Client: The target is a LysM domain-containing protein from Auriculariales.

Target sequence: MSLSLLTLALALYGTGAAAMPTSLTKRQDDQACIDSIPPGPDQDTVNKIYLKAIDMGASLVVMQATLETCMQETRCNNISCGDQDSVGAFQQRPSMGWGTVEQIMDVSYSAGKFIEQAIPLAASNPGLSADGIAQGVQRAEAGNLYAKHFDTANQLIQQAADATGVPFGSVSPSGGGGGGSPPPPPPPPPSGGGASGGCSNTYTPVPGDYCWLIANNHGISVEQFLANNPSVDAGCSNLQVGVAYCI

Starting minibinder: QIVTKEDMLEFLERKKAEIKKEGVTSKNFPSFAEKILKEFKKELGLSSKYELPYEVFNYFFNALYRLLQ

Predicted starting complex, target first:
Amino acid sequence: MSLSLLTLALALYGTGAAAMPTSLTKRQDDQACIDSIPPGPDQDTVNKIYLKAIDMGASLVVMQATLETCMQETRCNNISCGDQDSVGAFQQRPSMGWGTVEQIMDVSYSAGKFIEQAIPLAASNPGLSADGIAQGVQRAEAGNLYAKHFDTANQLIQQAADATGVPFGSVSPSGGGGGGSPPPPPPPPPSGGGASGGCSNTYTPVPGDYCWLIANNHGISVEQFLANNPSVDAGCSNLQVGVAYCI
Amino acid sequence: QIVTKEDMLEFLERKKAEIKKEGVTSKNFPSFAEKILKEFKKELGLSSKYELPYEVFNYFFNALYRLLQ
């Protein structure tokens, strides 16, 4: 029954991706998997994250946030276990909308899901540190979890550049520097939500926020909030913690 | 088990008359919504501390609000 509760149970541990706690067999298997994580990062995993970040046009602070996150979560090892239904180098949960287990275990996919959240967060909050970006995307309750990995993240960037032969910064979006010039072209539409830019006031949701609560706390209707944020669907289902929205 | 938006929609449709009978104001919507969410989790045999997928969490509050309009 423990295997079927872990792999077949609908709400508890369905096909191994269920969000329900408390299977002794799953917890025992997870602890053994977690205990087997090497003390250092996996270079192949780091290289895939690095190349994905470059492909997506990640800034230095977003690259640093990405590597701080995988170091904190798994020491940048692409593991198939974790707390609740978490898997992969970023400990993403299928039950939280990150993807299927198969998708998340693809390092380029899971890095992409992190980075697609991180880019608009950083753009809406230009002074946010790499730790602040990681905290916002991963929805961490405790501060400073990621900052301890900052020096390691910088070393990994250099190591990945060396290993892949692709220098960081050689493919950064052109014209993105802060020069006081005319505004850059609009960014591509964000996937999964976020501010479209140009709004005068923003709010970054925290855990427990939802569209009505955000709207009510800022003195606007849900309809006005949705109109201000066309990237949020009419059902509010794609609202994201750590992503700035217009209020 | 992965709880879906469809699970939540089916629940809200079945409980629609009860929910509308109680009524709610904007001042107590969060506490009312939490009560209804606990009933949903209980019906599925889930702990009250079970964290819904964010898609379902966000959908629930918006769907409940619109139901009470």
């Amino acid at each position: 029954m423990s295997l079927s509760l872990l792999t077949l149970a609908l709400a508890l541990y369905g096909t191994g991706a269920a969000a329900m706690p408390t299977s002794l067999t799953k917890r025992q298997d997870d602890q053994a998997c977690i205990d087997s994580i090497p003390p250092g990062p996996d270079q192949d995993t780091v290289n895939k994250i690095y190349l994905k970040a470059i492909d997506m046009g990640a800034s230095l602070v977003v690259m640093q946030a990405t590597l701080e996150t995988c170091m904190q979560e798994t020491r940048c090892n692409n593991i198939s276990c974790g707390d609740q239904d978490s898997v992969g180098a970023f400990q993403q949960r299928p039950s939280m909308g990150w993807g299927t287990v198969e998708q998340i275990m693809d390092v380029s996919y899971s890095a992409g899901k992190f980075i697609e959240q991180a880019i608009p967060l950083a753009a809406s909050n230009p002074g946010l540190s790499a730790d602040g970006i990681a905290q916002g995307v991963q929805r961490a309750e405790a501060g400073n979890l990621y900052a301890k990995h900052f020096d390691t993240a910088n070393q990994l960037i250099q190591q990945a550049a060396d290993a892949t032969g692709v220098p960081f910064g050689s493919v950064s979006p052109s014209g993105g520097g802060g020069g006081g010039s005319p505004p850059p072209p609009p960014p591509p539409p964000p996937s999964g939500g976020g501010a479209s830019g140009g709004c005068s006031n923003t709010y970054t949701p925290v855990p427990g926020d939802y569209c009505w609560l955000i709207a009510n706390n800022h003195g606007i209707s849900v309809e006005q909030f949705l109109a201000n944020n066309p990237s949020v669907d009419a059902g509010c289902s794609n609202l994201q913690v750590g992503v700035a929205y217009c209020i | 088990q992965i709880v879906t938006k469809e699970d939540m929609l089916e629940f809200l449709e079945r409980k629609k008359a009860e929910i509308k009978k109680e009524g709610v104001t904007s001042k107590n919507f969060p506490s009312f919504a939490e009560k209804i969410l606990k009933e949903f989790k209980k019906e599925l045999g889930l702990s009250s501390k079970y964290e819904l997928p964010y898609e379902v969490f966000n959908y629930f509050f918006n769907a409940l609000y619109r139901l009470l309009q």

Consultant: Every structure and binding outcome here is predicted, not measured.

Client: What does E55->M + R66->P do to the binder?

Consultant: It is predicted to weaken binding. Originally, E55 rests against target S237 and R66 forms a salt bridge with target E223. The variant has no reliable pose, but proline removes that charge and may distort the binder's third helix.

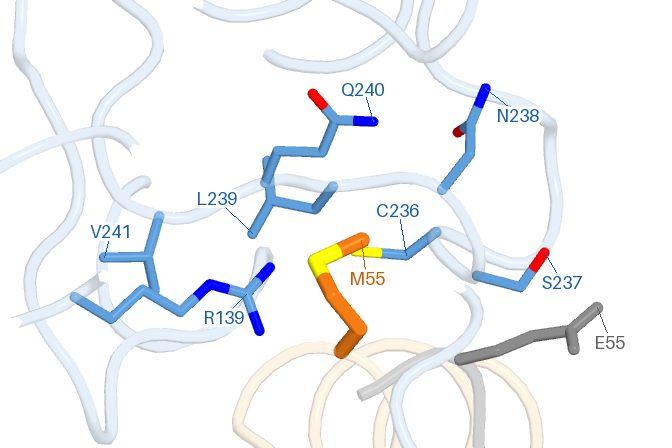
E55->M on the earlier pose near target S237, with the old side chain gray, the new one orange and target residues blue. Here and below, any dashes link polar atoms that lie close in one sampled model; some don't hold up in repeat predictions, and the text doesn't count them.

Client: What about Y50->R + F61->P?

Consultant: Predicted affinity falls. Loop residue Y50 has no stable contact, while F61 lies against target Y210. The new contacts are uncertain, though a mid-helix proline plausibly costs both aromatic packing and helix stability.

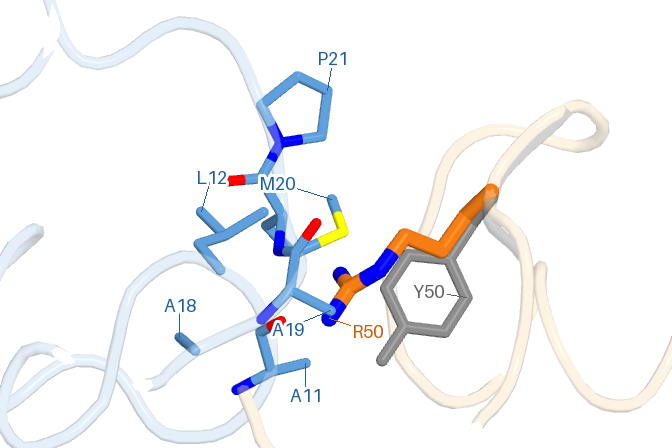
Y50->R on the earlier pose, near target A19, M20 and P21.

Client: And P30->N + Y65->V?

Consultant: This pair is expected to hurt. P30 and Y65 both touch target W212, and Y65 also reaches target V222. The variant cannot be placed confidently, but polar asparagine and short valine may cover that hydrophobic patch poorly.

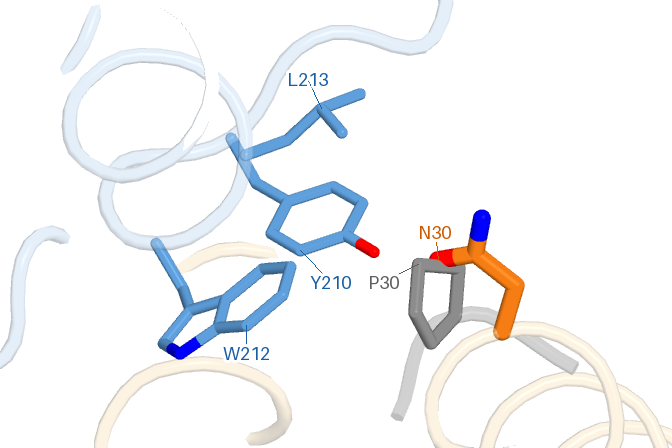
P30->N on the earlier pose, beside target Y210, W212 and L213.

Client: How does Q1->D + S26->I fare?

Consultant: Predicted binding is about unchanged, so the starting design remains the incumbent. Q1 has no steady partner here and S26 only grazes target W212, perhaps leaving little to lose. The variant's pose is uncertain.

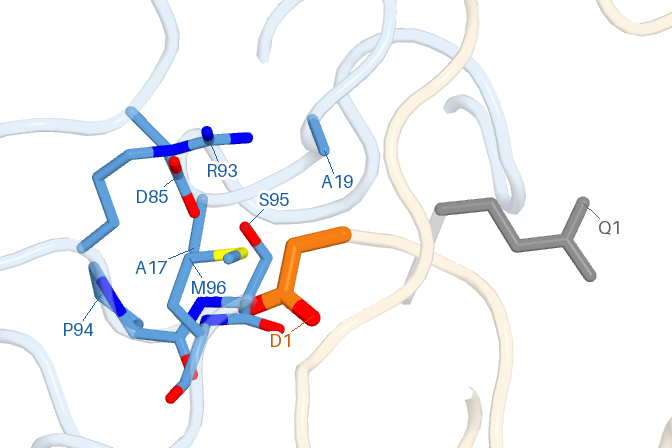
Q1->D on the earlier pose, near target D85 and R93.

Client: What happens with Y54->S + F61->M?

Consultant: Predicted affinity rises sharply, making this the incumbent. Y54 leaned on target V241, whereas S54 hydrogen-bonds to target D35 through both backbone and side chain. A small hydroxyl near a helix's start suits a carboxylate partner. M61 keeps the packing against target Y210. Elsewhere, binder T4 and Y59 meet target R75 and G235 respectively, and binder N58 bonds to target S237's backbone. Neither swap can be credited alone.

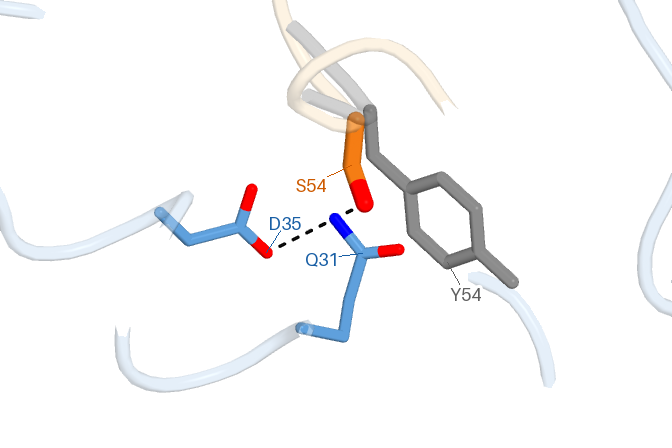
Y54->S beside target Q31 and D35, with the old binder overlaid on the new pose.

Client: From there, S26->A + N62->T?

Consultant: It is predicted to bind more tightly, and both swaps carry forward. A26 gives up faint contacts with target W212 and N216. T62 retains asparagine's packing on target G235 and C236 and its bond to G235's backbone, but drops the one to target A234. Binder K5 gains a hydrogen bond to target S237 as binder N58 loses one. These trades don't clearly explain the gain.

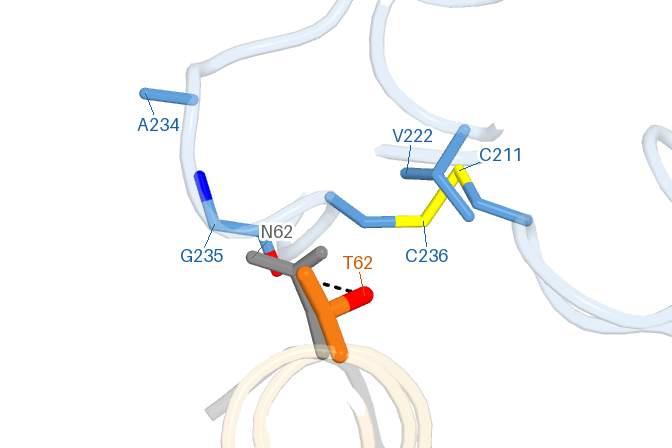
N62->T beside target A234, G235 and C236.

Client: What about Q1->H + L44->I?

Consultant: That is a large predicted loss. In the incumbent, Q1 now hydrogen-bonds to target Q72, E73 and Q91, and L44 touches target L145. Neither replacement holds a contact, and the binder sits differently. Position 1 tolerated a swap earlier, but may matter once engaged.

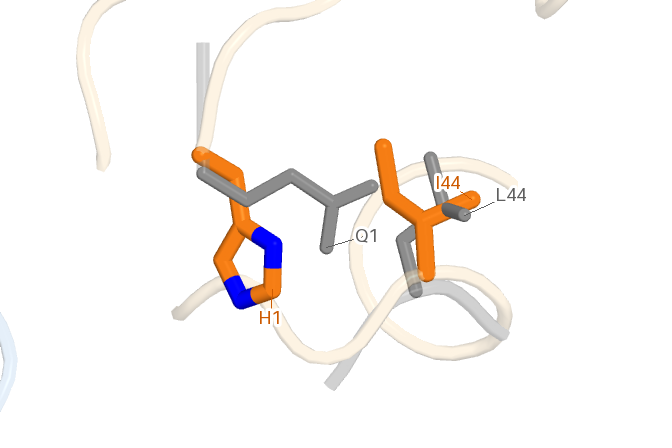
Q1->H + L44->I, with the old binder overlaid on the new pose.

Client: And S54->Q + R66->F?

Consultant: It is predicted to bind far more weakly. S54's two bonds to target D35 vanish, leaving Q54 brushing target D209 in a different pose. R66, by now bonded to target A234's backbone, gives way to a ring against target V222, E223 and L226. That packing apparently cannot replace the lost hydrogen bonds.

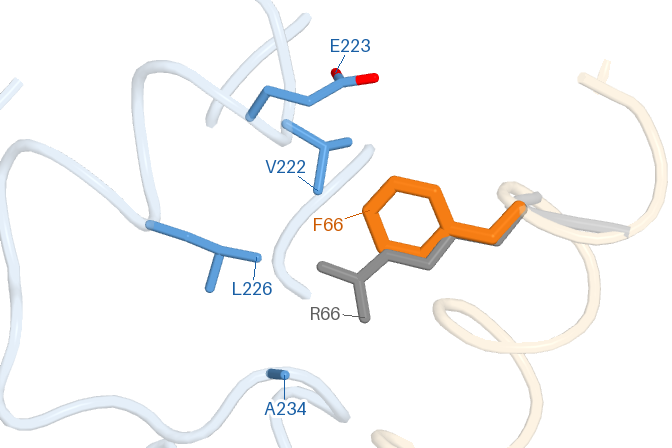
R66->F near target V222, E223 and L226, with the old binder overlaid on the new pose.

Client: How about T62->N + Y65->N?

Consultant: Predicted affinity falls steeply. Position 62 loses target G235 and C236, position 65 loses target W212 and V222, and nearby packing goes too. Asparagine served at 62 in an earlier incumbent, so losing the tyrosine ring is the likelier cause.

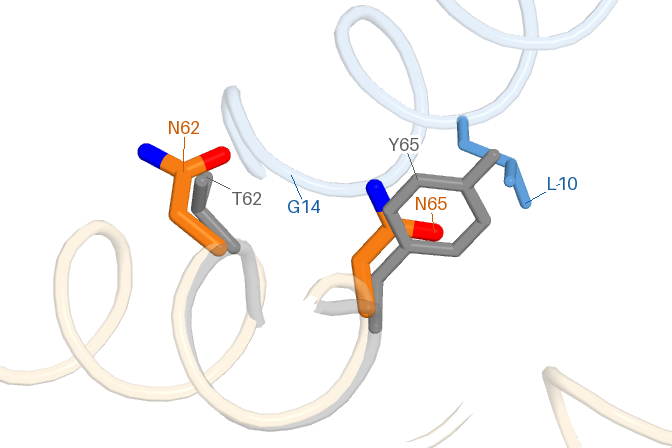
T62->N + Y65->N near target L10 and G14, with the old binder overlaid on the new pose.

Client: What does T4->D + Y50->R do?

Consultant: It is expected to hurt. D4 trades packing on target R75 for a salt bridge with target K148, and R50, like tyrosine, rests against target D83. Binder I2 finds new partners but leaves target I34 and I79, a hydrophobic loss that may outweigh the salt bridge.

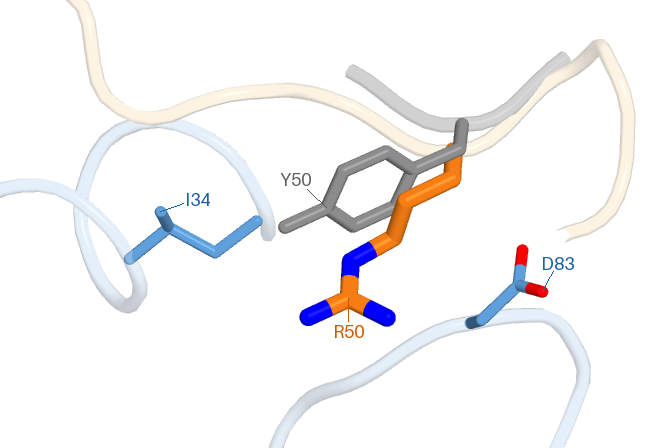
Y50->R beside target I34 and D83.

Client: And V56->K + T62->Q?

Consultant: These are predicted to weaken binding greatly. Position 56 has no stable contact either way. Q62 still lies against target G235 and C236, with its hydrogen bond moving from G235 to target A234. The pose shifts and binder Q1 loses target Q72 and E73, which may matter more than the local change.

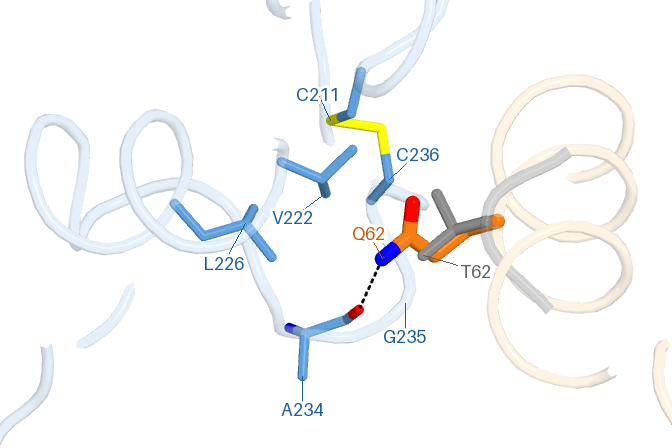
T62->Q beside target A234, G235 and C236.

Client: What about E51->Q + N58->Y?

Consultant: The predicted loss is large. E51 only skims target R27, Q31 and I34, but N58 nestles against target C236 and S237 and bonds to target L239's backbone. Tyrosine may be too bulky there, though without a reliable pose that is tentative.

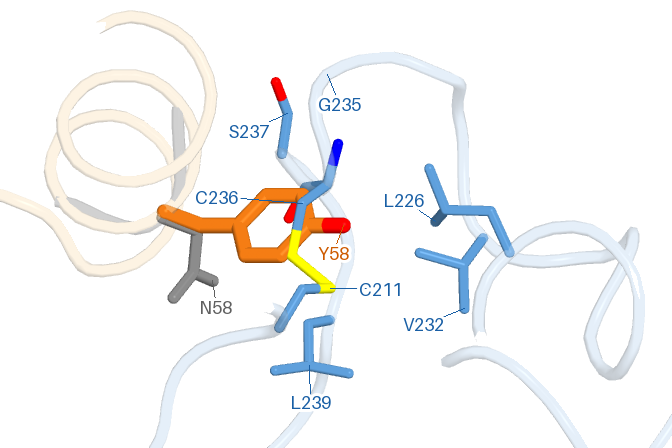
N58->Y on the earlier pose, near target C236, S237 and L239.

Client: How does Y50->F + E55->K fare?

Consultant: It is predicted to bind much more weakly. F50 loses tyrosine's contact with target D83, suggesting the hydroxyl suits that acidic neighbor. K55 still touches target S237 despite the reversed charge. The binder also shifts, detaching its Q1 from target Q72 and E73.

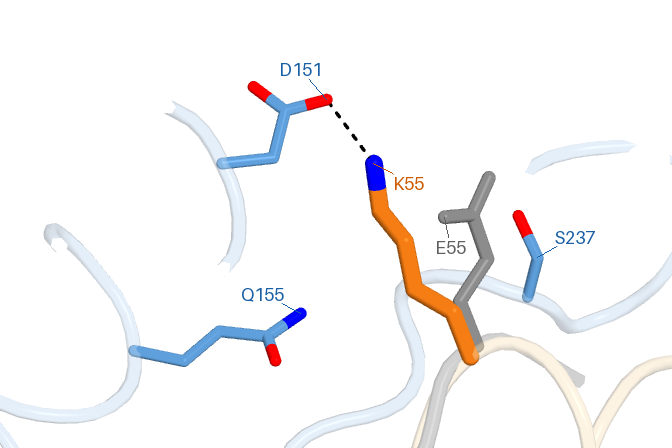
E55->K near target D151, Q155 and S237, with the old binder overlaid on the new pose.

Client: And L44->Q + Y50->E?

Consultant: Predicted affinity falls. Polar Q44 loses leucine's hydrophobic contact with target L145. E50 leaves target D83, possibly through charge repulsion, and scarcely reaches target E141. Again the pose moves and binder Q1 loses target Q72 and E73.

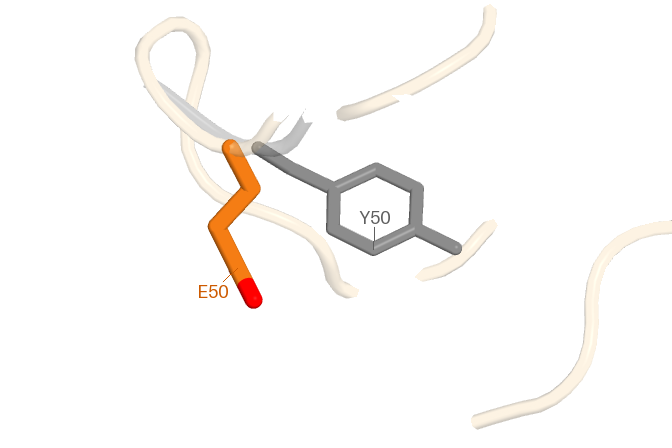
Y50->E, with the old binder overlaid on the new pose.

Client: What happens with I2->F + E55->D?

Consultant: This is expected to hurt badly. I2 fits among target I34, I37 and I79 and pairs its backbone with target E73's. F2 merely grazes target M96 in a shifted pose, and neighboring Q1 loses contacts too. D55 keeps touching target S237, so a poorly fitting ring at 2 seems the likelier cause.

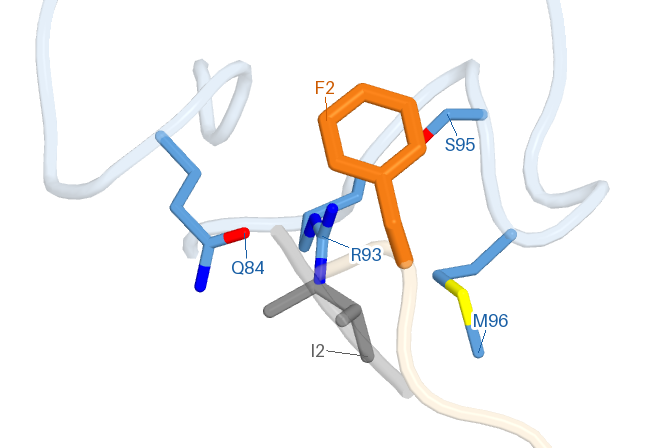
I2->F near target R93 and M96, with the old binder overlaid on the new pose.

Client: How about N58->H + Y59->L?

Consultant: It is predicted to weaken binding. H58 keeps asparagine's partners, adding a bond to target D209's backbone and packing on target Y210 and L239. L59 touches target G235 as tyrosine did, while binder T62 loses target C236. The contacts don't readily explain this result.

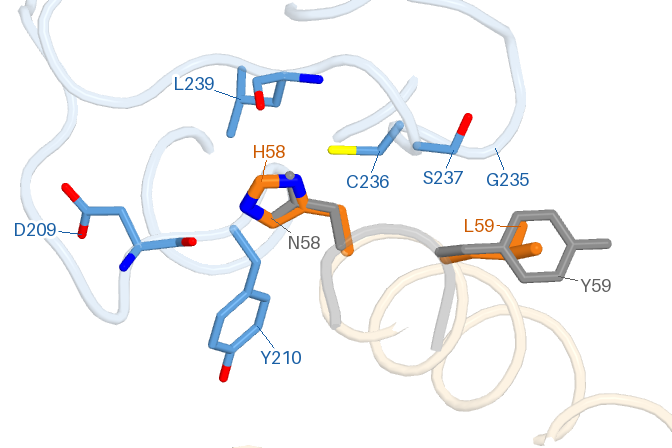
N58->H + Y59->L among target D209, Y210, G235 and L239.

Client: And L52->V + M61->Y?

Consultant: The pair is predicted to strengthen binding, giving a new incumbent. V52 preserves a backbone hydrogen bond to target Q31. Y61 replaces methionine against target Y210, where a ring may fit more snugly, though neither swap is isolated. Binder F57 gains target G208 and binder N58 regains its bond to target S237, while binder K5 and F29 lose target S237 and Y210 respectively.

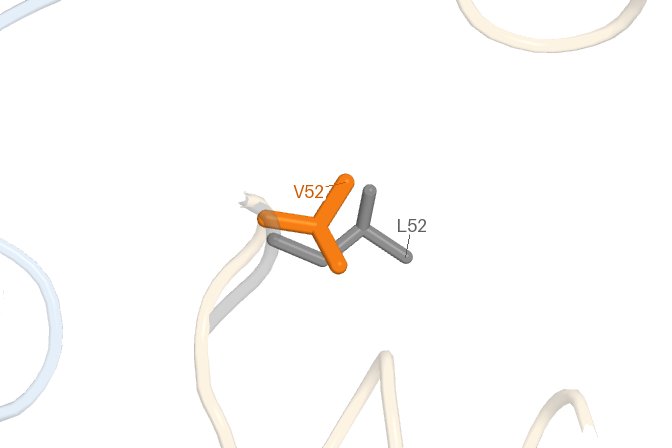
A close-up of L52->V.

Client: Which design is best overall?

Consultant: That last one, predicted to bind far more tightly than the start. It carries S26->A + L52->V + Y54->S + F61->Y + N62->T.

Final sequence: QIVTKEDMLEFLERKKAEIKKEGVTAKNFPSFAEKILKEFKKELGLSSKYEVPSEVFNYFYTALYRLLQ

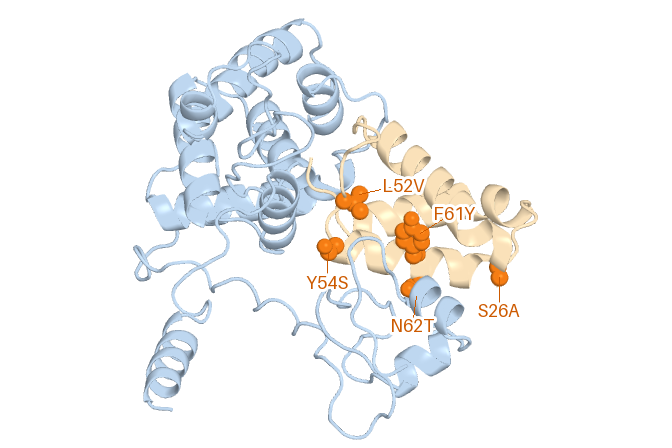
The final complex, with the target pale blue, the binder pale orange and side chains that differ from the start as orange spheres.

Client: So what does this target want from a binder?

Consultant: The predictions favor a third helix that combines aromatic packing with compact polar residues. Binder F57 and Y61 cover target Y210, while Y65, helped by the second helix's A26, F29 and P30, covers target W212. On the polar side, they favor serine at 54 for target D35, and asparagine at 58 and threonine at 62 along the target loop from G235 to L239.

They also favor an anchored N-terminus, with glutamine at 1 bonding to target Q72 and E73, isoleucine at 2 against target I34 and I79, and acidic D7 and E10 pairing with target K148. The binder's hydroxyl-bearing S47 and Y50 meet target D83.

Because the swaps come in pairs, single-position preferences are inferences. Still, the predictions argue against proline in the third helix, small residues at 65, larger ones at 2, 54, 58 or 62, and new contacts that come at the cost of dislodging the N-terminus.